# Substitutions in a minibinder against a PadR family regulator

The target is a PadR family transcriptional regulator from Hungatella.

Target sequence: MKYNKELLKGTTPMLVLTLLSTKDMYGYEIIKKMEEISNYSLSVKQGSLYPILHNLEEDGCLVAYWEETNSDRKKKFYHITDLGLKKLDYLINEWNHYSESIYSVINRKKIYD

Starting minibinder: MDEKLFEENRDILERAYRLMEKFSGDEIARQYAKIFGRAISRGDALEALEVAEAVLDEFEELQ

The predicted pose of the binder on its target:
Amino acid sequence: MKYNKELLKGTTPMLVLTLLSTKDMYGYEIIKKMEEISNYSLSVKQGSLYPILHNLEEDGCLVAYWEETNSDRKKKFYHITDLGLKKLDYLINEWNHYSESIYSVINRKKIYD
Amino acid sequence: MDEKLFEENRDILERAYRLMEKFSGDEIARQYAKIFGRAISRGDALEALEVAEAVLDEFEELQ
Repeated sequence: MKYNKELLKGTTPMLVLTLLSTKDMYGYEIIKKMEEISNYSLSVKQGSLYPILHNLEEDGCLVAYWEETNSDRKKKFYHITDLGLKKLDYLINEWNHYSESIYSVINRKKIYD
Repeated sequence: MDEKLFEENRDILERAYRLMEKFSGDEIARQYAKIFGRAISRGDALEALEVAEAVLDEFEELQ
């Protein structure tokens, strides 16, 4: 299933920070891990991911470094900062409240359970 | 060393530049152009190549 581009764009920063909270990764790794964890229901192109990573780096949520590889060009790895972890907590909390609100409307939840 | 990387990868950088010009009406393409120009002006070949590959991934199939 292919999700709406705007919905995926709006949630990708939260997903990226979540993945980087487990270990440092470069762009391709982030994409592959996101696909694996979501049972291949989420897919983000490198071209869509790079601006998100760049913005997070500029905001101080990530720091980047170049890692030498055996035969390939150096890869740009990202490390989540303490500020990035705080942003992640904020984004997760915002998502939880937002999704609850959305489900309340969709399901027409009653005042009492 | 960055000069060598720029020369060795001139084709990719030029193709990315052409795509950013072609799609200059696109907001993402304009964002890429800003980042790319900064990397070029700083002589940051690794960053310029990272942007170029992302540009090719995003726009090459659209032309």

Every structure and binding outcome described here is computed, and none has been measured.

## Mutant 1

The binder receives phenylalanine in place of Tyr32 and glutamate in place of Leu46. Tyr32, on helix 2, hydrogen-bonds to the target's Gly47 backbone and rests against its Tyr50 and Pro51. Leu46, on helix 3, contacts target Trp66 and Arg73.

This form is predicted to perform worse than the starting design, which remains the current lead. No reliable binding geometry emerges, so the cost may lie in the missing hydroxyl, the charge at a formerly nonpolar contact, or both.

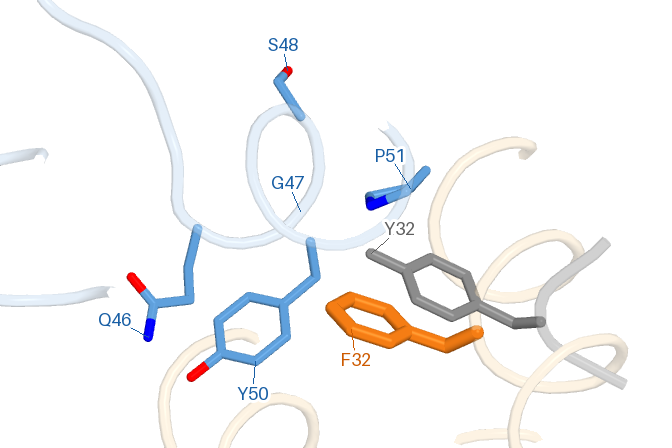
Phenylalanine (orange) in place of binder Tyr32 (gray), with target residues including Gly47, Tyr50 and Pro51 in blue. In every panel, a dashed line is a polar contact in that particular model; a bond that most other predictions lack is treated as absent in the text.

## Mutant 2

Lysine in place of Tyr32 is paired with arginine in place of Glu50, on helix 3. Both original residues lie against target Tyr50.

The pair is predicted to be highly detrimental to binding, and the mutant cannot be placed on the target with confidence. Added positive charge may suit this site poorly, since the target already presents several basic residues.

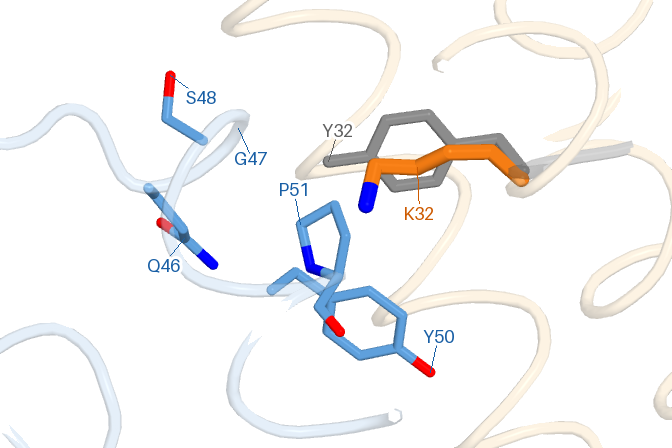
Lysine in place of binder Tyr32, overlaid on the lead's pose beside target Gly47, Tyr50 and Pro51.

## Mutant 3

This mutant has aspartate in place of Leu46 and leucine in place of Glu58. Leu46 covers target Trp66 and Arg73, while binder Glu58, farther along helix 3, touches target Gly47 and hydrogen-bonds to target Ser48.

In simulations, the mutant is predicted to bind less favorably than the current lead, and its position is uncertain. Either substitution could be a mismatch: aspartate offers little nonpolar surface, and leucine's side chain cannot hydrogen-bond.

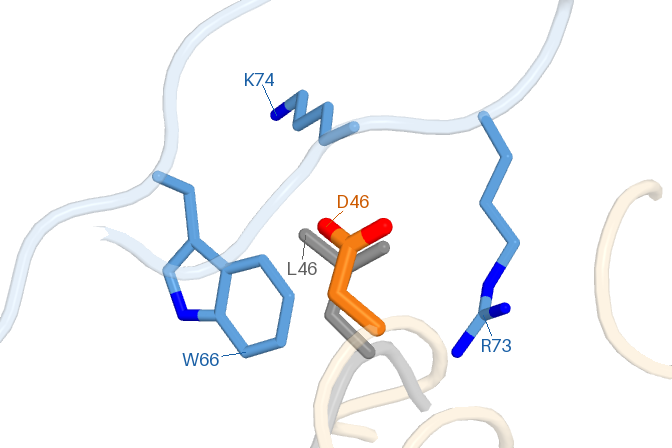
Aspartate in place of binder Leu46, with target Trp66, Arg73 and Lys74.

## Mutant 4

Proline in place of Tyr32 accompanies tyrosine in place of Ala54, on helix 3. Both original side chains contact target Tyr50.

The mutant is expected to fall far short of the current lead. No dependable complex is available to inspect, but proline tends to disrupt helices, and tyrosine may be too large for the space alanine occupies.

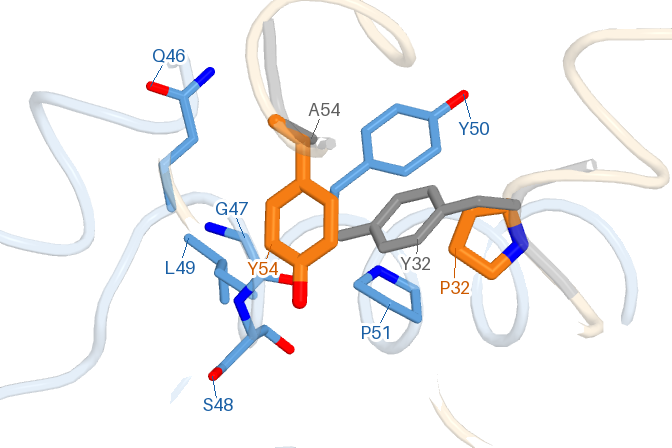
Proline and tyrosine in place of binder Tyr32 and Ala54, overlaid on the lead's pose near target Gly47, Tyr50 and Pro51.

## Mutant 5

The binder takes glutamine in place of Leu46, the neighbor of target Trp66 and Arg73, and glutamate in place of Asp57. Asp57, on helix 3, makes hydrogen bonds along the target segment from Lys45 to Gly47.

Against the target, this form is predicted to perform far worse than the current lead, with no well-defined arrangement. Glutamine may weaken nonpolar packing, and glutamate's extra methylene may fit poorly against the target backbone.

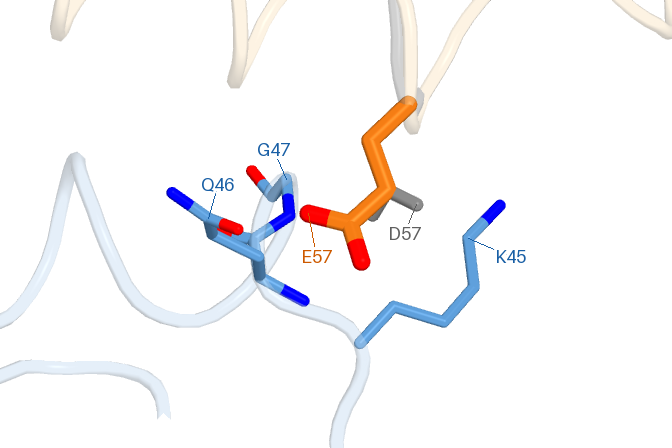
Glutamate in place of binder Asp57, superimposed on the lead's pose beside target Lys45, Gln46 and Gly47.

## Mutant 6

Methionine in place of Gln31 comes with aspartate in place of Glu50. Gln31, on helix 2, hydrogen-bonds to target Asn55, and Glu50 leans on target Tyr50.

Together, the substitutions are predicted to harm binding severely. The new contacts cannot be assigned. Losing the glutamine amide is one possible cause, but its effect cannot be separated from that of shortening the acid.

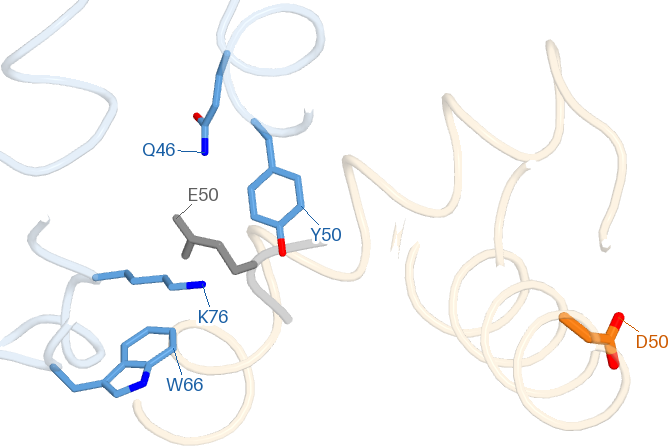
Aspartate in place of binder Glu50, overlaid on the lead's pose with target Tyr50, Trp66 and Lys76.

## Mutant 7

Here the binder has tyrosine in place of Gln31, the partner of target Asn55, and histidine in place of Glu47. From helix 3, Glu47 hydrogen-bonds to target Tyr50 and forms a salt bridge with target Lys76.

The modelled mutant binds far less favorably than the current lead and finds no convincing orientation. A mostly neutral histidine probably cannot replace the salt bridge, although the bulky tyrosine may also interfere.

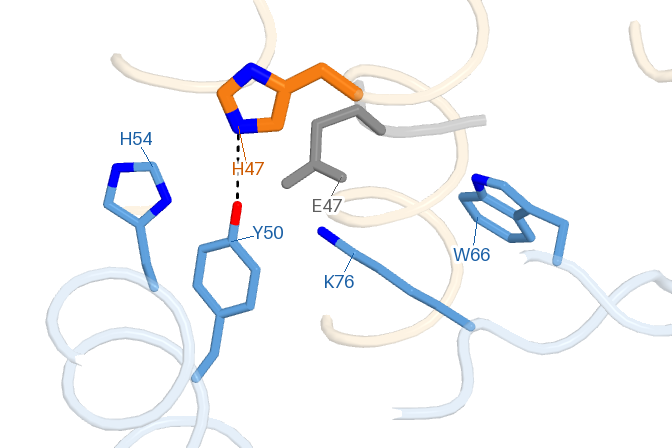
Histidine in place of binder Glu47, with target Tyr50, His54, Trp66 and Lys76.

## Mutant 8

The substitutions are leucine in place of Ile35 and isoleucine in place of Glu58. Ile35, on helix 2, sits against target Tyr50 and His54, while binder Glu58 engages target Gly47 and Ser48.

This mutant is expected to trail the current lead by a wide margin, and its interface is unresolved. Isoleucine cannot keep the side-chain hydrogen bond to target Ser48, and leucine's different branching may fit the target's rings less well.

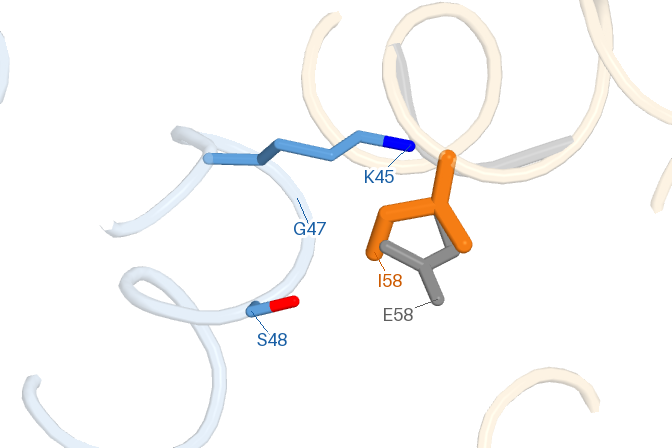
Isoleucine in place of binder Glu58, superimposed on the lead's pose near target Lys45, Gly47 and Ser48.

## Mutant 9

Asparagine in place of Tyr32 is combined with lysine in place of Arg38, both on helix 2. Tyr32 contacts target Gly47, Tyr50 and Pro51, and Arg38 forms a salt bridge with the target's Glu58.

This form is predicted to perform far better than the current lead and replaces it, so both substitutions carry forward.

Asn32 keeps the hydrogen bond to the target's Gly47 backbone and the contact with its Pro51, while Lys38 has no lasting partner. Binder Ile28 now touches target Ser48, and binder Gln31 and Ile35 reach target Pro51. The hydrogen bonds to target Asn55 and Lys45 disappear, as does the contact between binder Ala54 and target Tyr50. The smaller asparagine may let helix 2 settle around target Pro51, though neither substitution is tested alone.

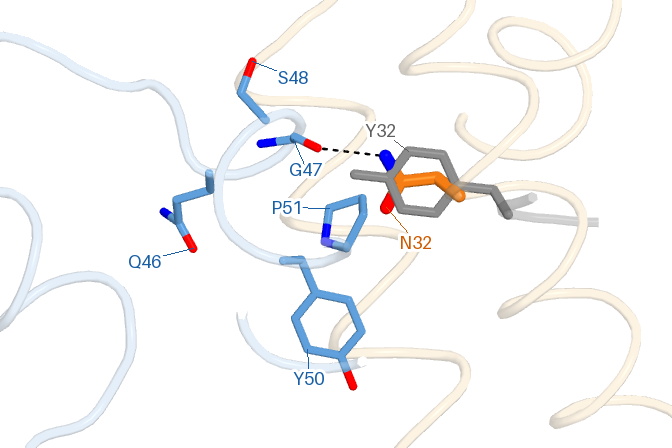
Asparagine in place of binder Tyr32, with target Gly47, Ser48, Tyr50 and Pro51.

## Mutant 10

The new lead receives serine in place of Ala54 and glutamate in place of Asp57. Both original residues touch target Gln46. Asp57 also hydrogen-bonds to that residue's backbone, and Ala54 shares a backbone-to-backbone hydrogen bond with target Gly47.

The pair is predicted to be detrimental to binding. All these contacts survive, and Glu57 also reaches target Lys45, so the contacts do not explain the loss.

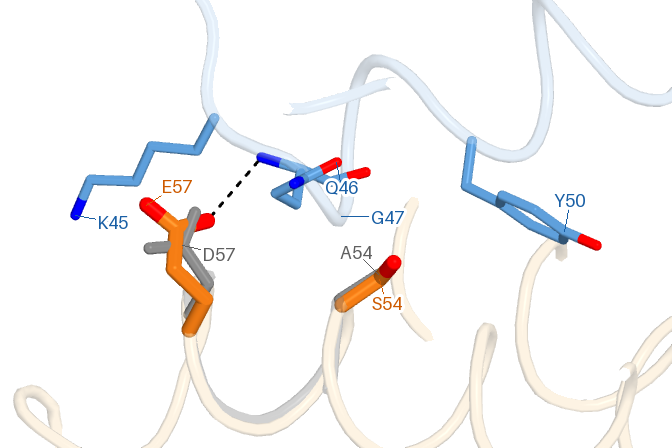
Serine and glutamate in place of binder Ala54 and Asp57, with target Lys45, Gln46, Gly47 and Tyr50.

## Mutant 11

Tyrosine in place of Asn32 is paired with glutamate in place of Leu46. Asn32 contacts target Gly47 and Pro51, and Leu46 rests on target Trp66.

In simulations, the mutant is predicted to bind far less favorably than the current lead and has no trustworthy placement. Lys38 is still present, so it does not secure the predicted gain in this setting. The restored bulky ring, the acid beside target Trp66, or both may be responsible.

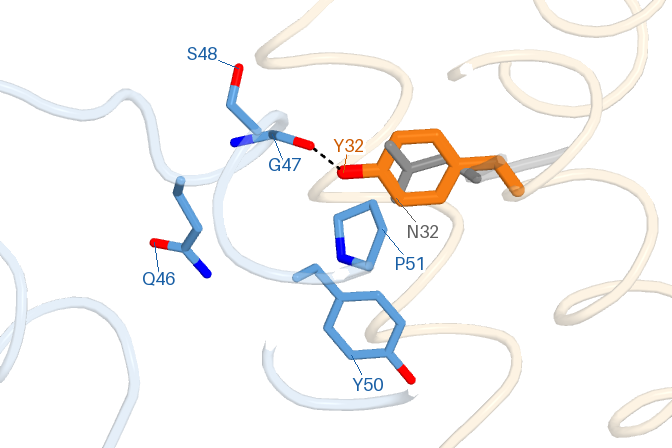
Tyrosine in place of binder Asn32, with target Gly47, Tyr50 and Pro51.

## Mutant 12

The binder has glutamine in place of both Glu47 and Glu58. Glu47 bonds to target Tyr50 and Lys76. Binder Glu58 lies against the target's Lys45 and Gly47 and hydrogen-bonds to its Gly47 and Ser48.

The mutant is expected to fall short of the current lead. Gln58 preserves the glutamate's contacts. Gln47 hydrogen-bonds to both partners but gives up the salt bridge and the packing against target Tyr50. Negative charge at one or both positions therefore seems to add something beyond hydrogen bonding.

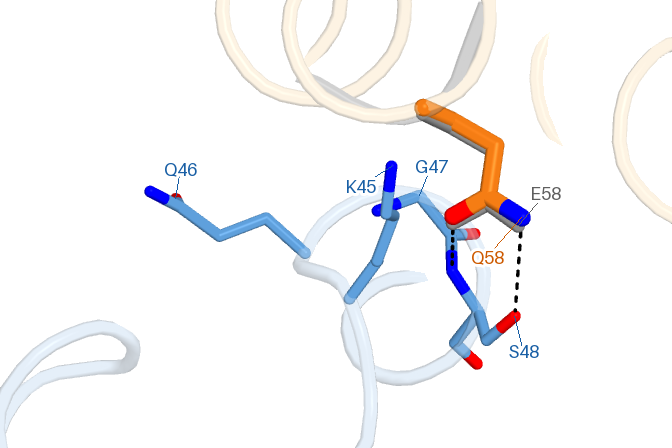
Glutamine in place of binder Glu58, with target Lys45, Gln46, Gly47 and Ser48.

## Mutant 13

Helix 3 takes methionine in place of Leu46, which contacts target Trp66, and glutamine in place of Leu49, which only grazes target Arg73.

This form is predicted to perform on a par with the current lead, which is retained. Met46 touches target Trp66 and Lys74, while Gln49 remains marginal. Position 46 appears to accept another hydrophobic side chain, and position 49 probably contributes little.

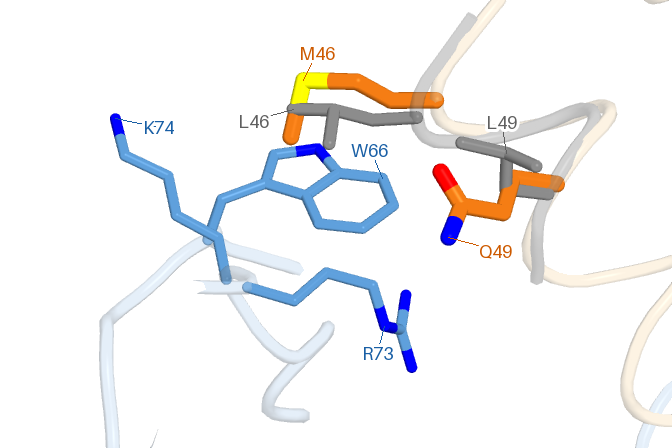
Methionine and glutamine in place of binder Leu46 and Leu49, with target Trp66, Arg73 and Lys74.

## Mutant 14

Histidine in place of Ile35 accompanies glutamine in place of Glu53. Ile35 fits against target Tyr50, Pro51 and His54, and Glu53, on helix 3, forms a salt bridge with target Arg73.

These substitutions are expected to weaken binding relative to the current lead. His35 keeps the aromatic neighbors but loses target Pro51, and Gln53 scarcely reaches target Arg73. Poorer packing, the lost charge pair, or both could account for the decline.

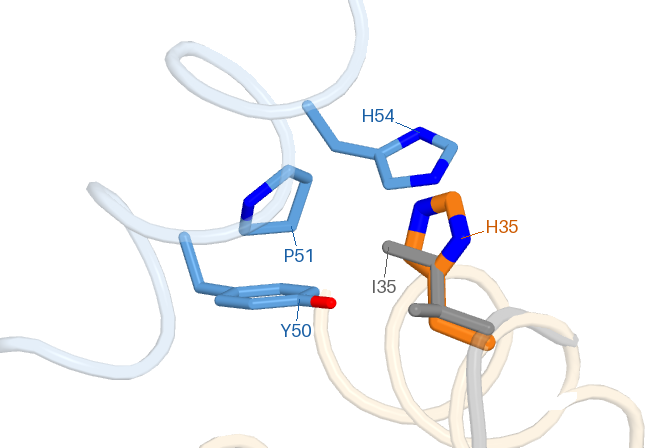
Histidine in place of binder Ile35, with target Tyr50, Pro51 and His54.

## Mutant 15

This mutant has threonine in place of Glu53, the partner of target Arg73, and valine in place of Glu61, which lies near the end of helix 3 without a stable target contact.

The modelled mutant binds about as favorably as the current lead and is not carried forward. Thr53 hydrogen-bonds to target Arg73, and Val61 brushes target Lys45. The salt bridge thus seems replaceable by a hydrogen bond, unless the valine offsets a loss.

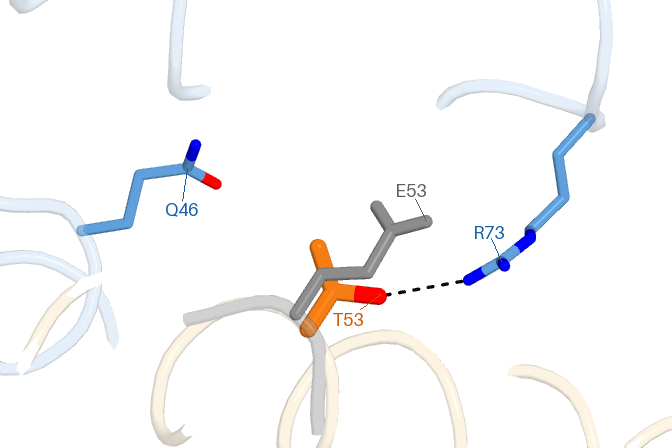
Threonine in place of binder Glu53, with target Gln46 and Arg73.

## Mutant 16

The binder receives glutamate in place of both Ile28 and Asp57. Ile28, on helix 2, covers target Gly47 and Ser48, while Asp57 contacts target Gln46.

The mutant is expected to fall far below the current lead in binding. Glu28 gains a salt bridge to target Lys5 and a hydrogen bond to target Ser48 but leaves target Gly47, and Glu57 keeps the aspartate's contacts. The new polar bonds may not repay the cost of stripping water from a charged group. Glu57 may share the blame, since it also occurs in mutants 5 and 10.

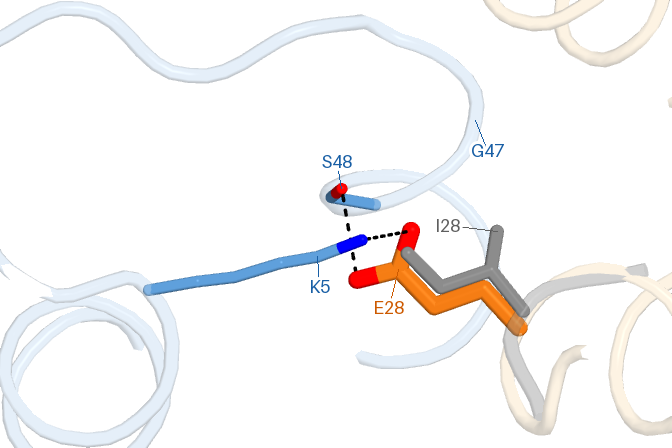
Glutamate in place of binder Ile28, with target Lys5, Gly47 and Ser48.

## Mutant 17

Glutamate in place of Lys4 comes with aspartate in place of Glu50. Lys4, on helix 1, makes no persistent target contact, whereas Glu50 lies against target Tyr50, Trp66 and Lys76.

This form is predicted to perform better than the current lead and succeeds it, with both substitutions retained.

Asp50 no longer touches target Lys76 but stays against the two rings and adds a hydrogen bond to target Tyr50. Binder Ala54 also regains contact with that tyrosine. The shorter acid plausibly improves the fit, although Glu4 could help through long-range attraction to the basic site. Mutant 6 also carries Asp50, so any benefit may depend on the surrounding sequence or be masked there by Met31.

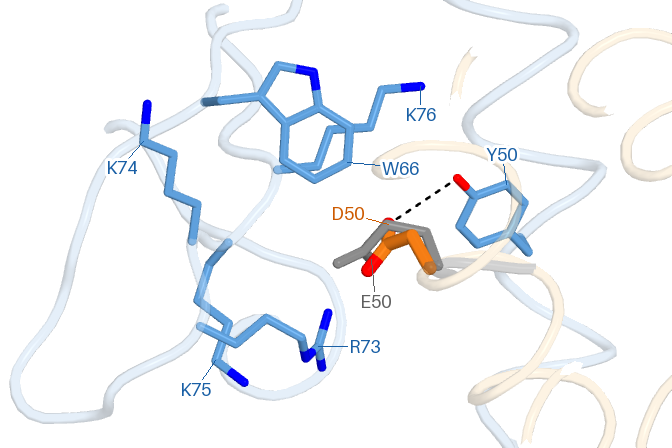
Aspartate in place of binder Glu50, with target Tyr50, Trp66, Arg73 and Lys76.

## Mutant 18

Helix 3 now takes asparagine in place of Glu47 and alanine in place of Val51. Both original residues contact target Tyr50, and Glu47 also pairs with target Lys76.

The combination is predicted to be strongly detrimental to binding. Asn47 has only a hydrogen bond to target Lys76, although Ala51 still touches target Tyr50. Binder Asp50 loses its hydrogen bond to that tyrosine, and binder Ala54 and Glu58 lose theirs to the target backbone at Gly47 and Ser48, respectively. The smaller side chains appear to loosen the wider network, and a new salt bridge from binder Lys38 to target Glu58 does not compensate.

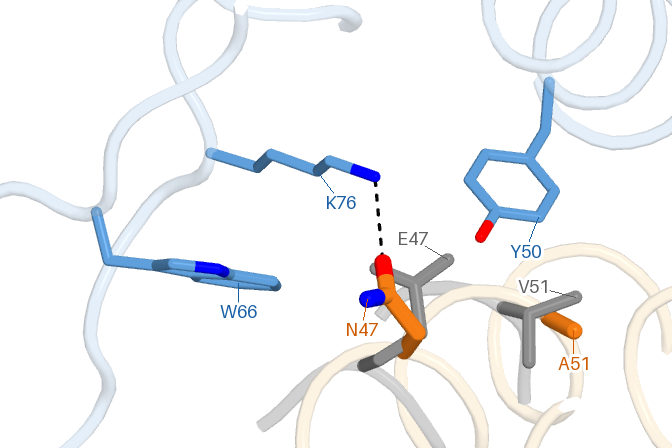
Asparagine and alanine in place of binder Glu47 and Val51, with target Tyr50, Trp66 and Lys76.

## Mutant 19

The substitutions are phenylalanine in place of Gln31, which touches target Pro51, and methionine in place of Val51, which touches target Tyr50.

In simulations, the mutant is predicted to bind far less favorably than the current lead, and no reliable complex forms. Both replacements are larger, so crowding is a reasonable but unconfirmed explanation.

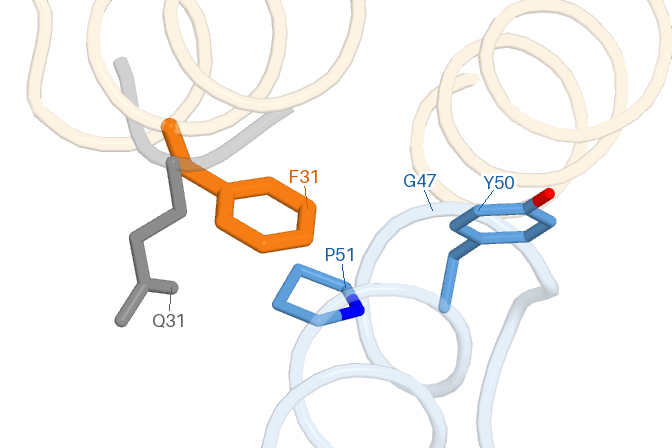
Phenylalanine in place of binder Gln31, overlaid on the lead's pose beside target Gly47, Tyr50 and Pro51.

## The resulting design

Mutant 17 is the best design overall and is predicted to bind far better than the starting minibinder, with a confidently modelled interface. It has glutamate in place of Lys4, asparagine in place of Tyr32, lysine in place of Arg38 and aspartate in place of Glu50.

Final sequence: MDEELFEENRDILERAYRLMEKFSGDEIARQNAKIFGKAISRGDALEALDVAEAVLDEFEELQ

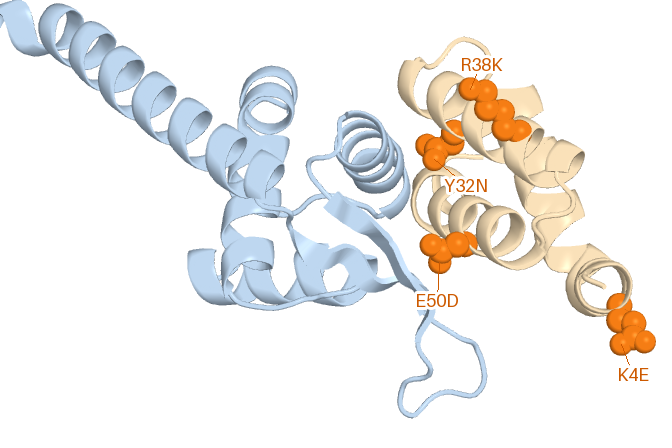
The whole final complex, with the target pale blue, the binder pale orange and the side chains that differ from the start as orange spheres.

## What this target wants from a binder

The predictions favor a binder that surrounds the target's Tyr50 and Pro51 and hydrogen-bonds to its backbone from Gln46 to Ser48. Because the substitutions come in pairs, preferences at single positions remain inferences.

On binder helix 2, they favor nonpolar isoleucines at 28 and 35, glutamine at 31 against target Pro51, and a compact hydrogen-bonding asparagine at 32.

On binder helix 3, they favor leucine or methionine at 46 against target Trp66, and glutamate at 47 to span target Tyr50 and Lys76. A short acid at 50, valine at 51 and a small alanine at 54 complete the fit around the tyrosine, while aspartate at 57 and glutamate at 58 engage the target backbone. Glutamate or threonine at 53 can serve target Arg73, and binder positions 49 and 61 appear tolerant.

The predictions disfavor mutants that put polar or acidic residues at binder positions 28 or 46, remove the charge at 47 or 58, lengthen the acid at 57, resize the valine at 51, or place large rings at 31, 32 or 54.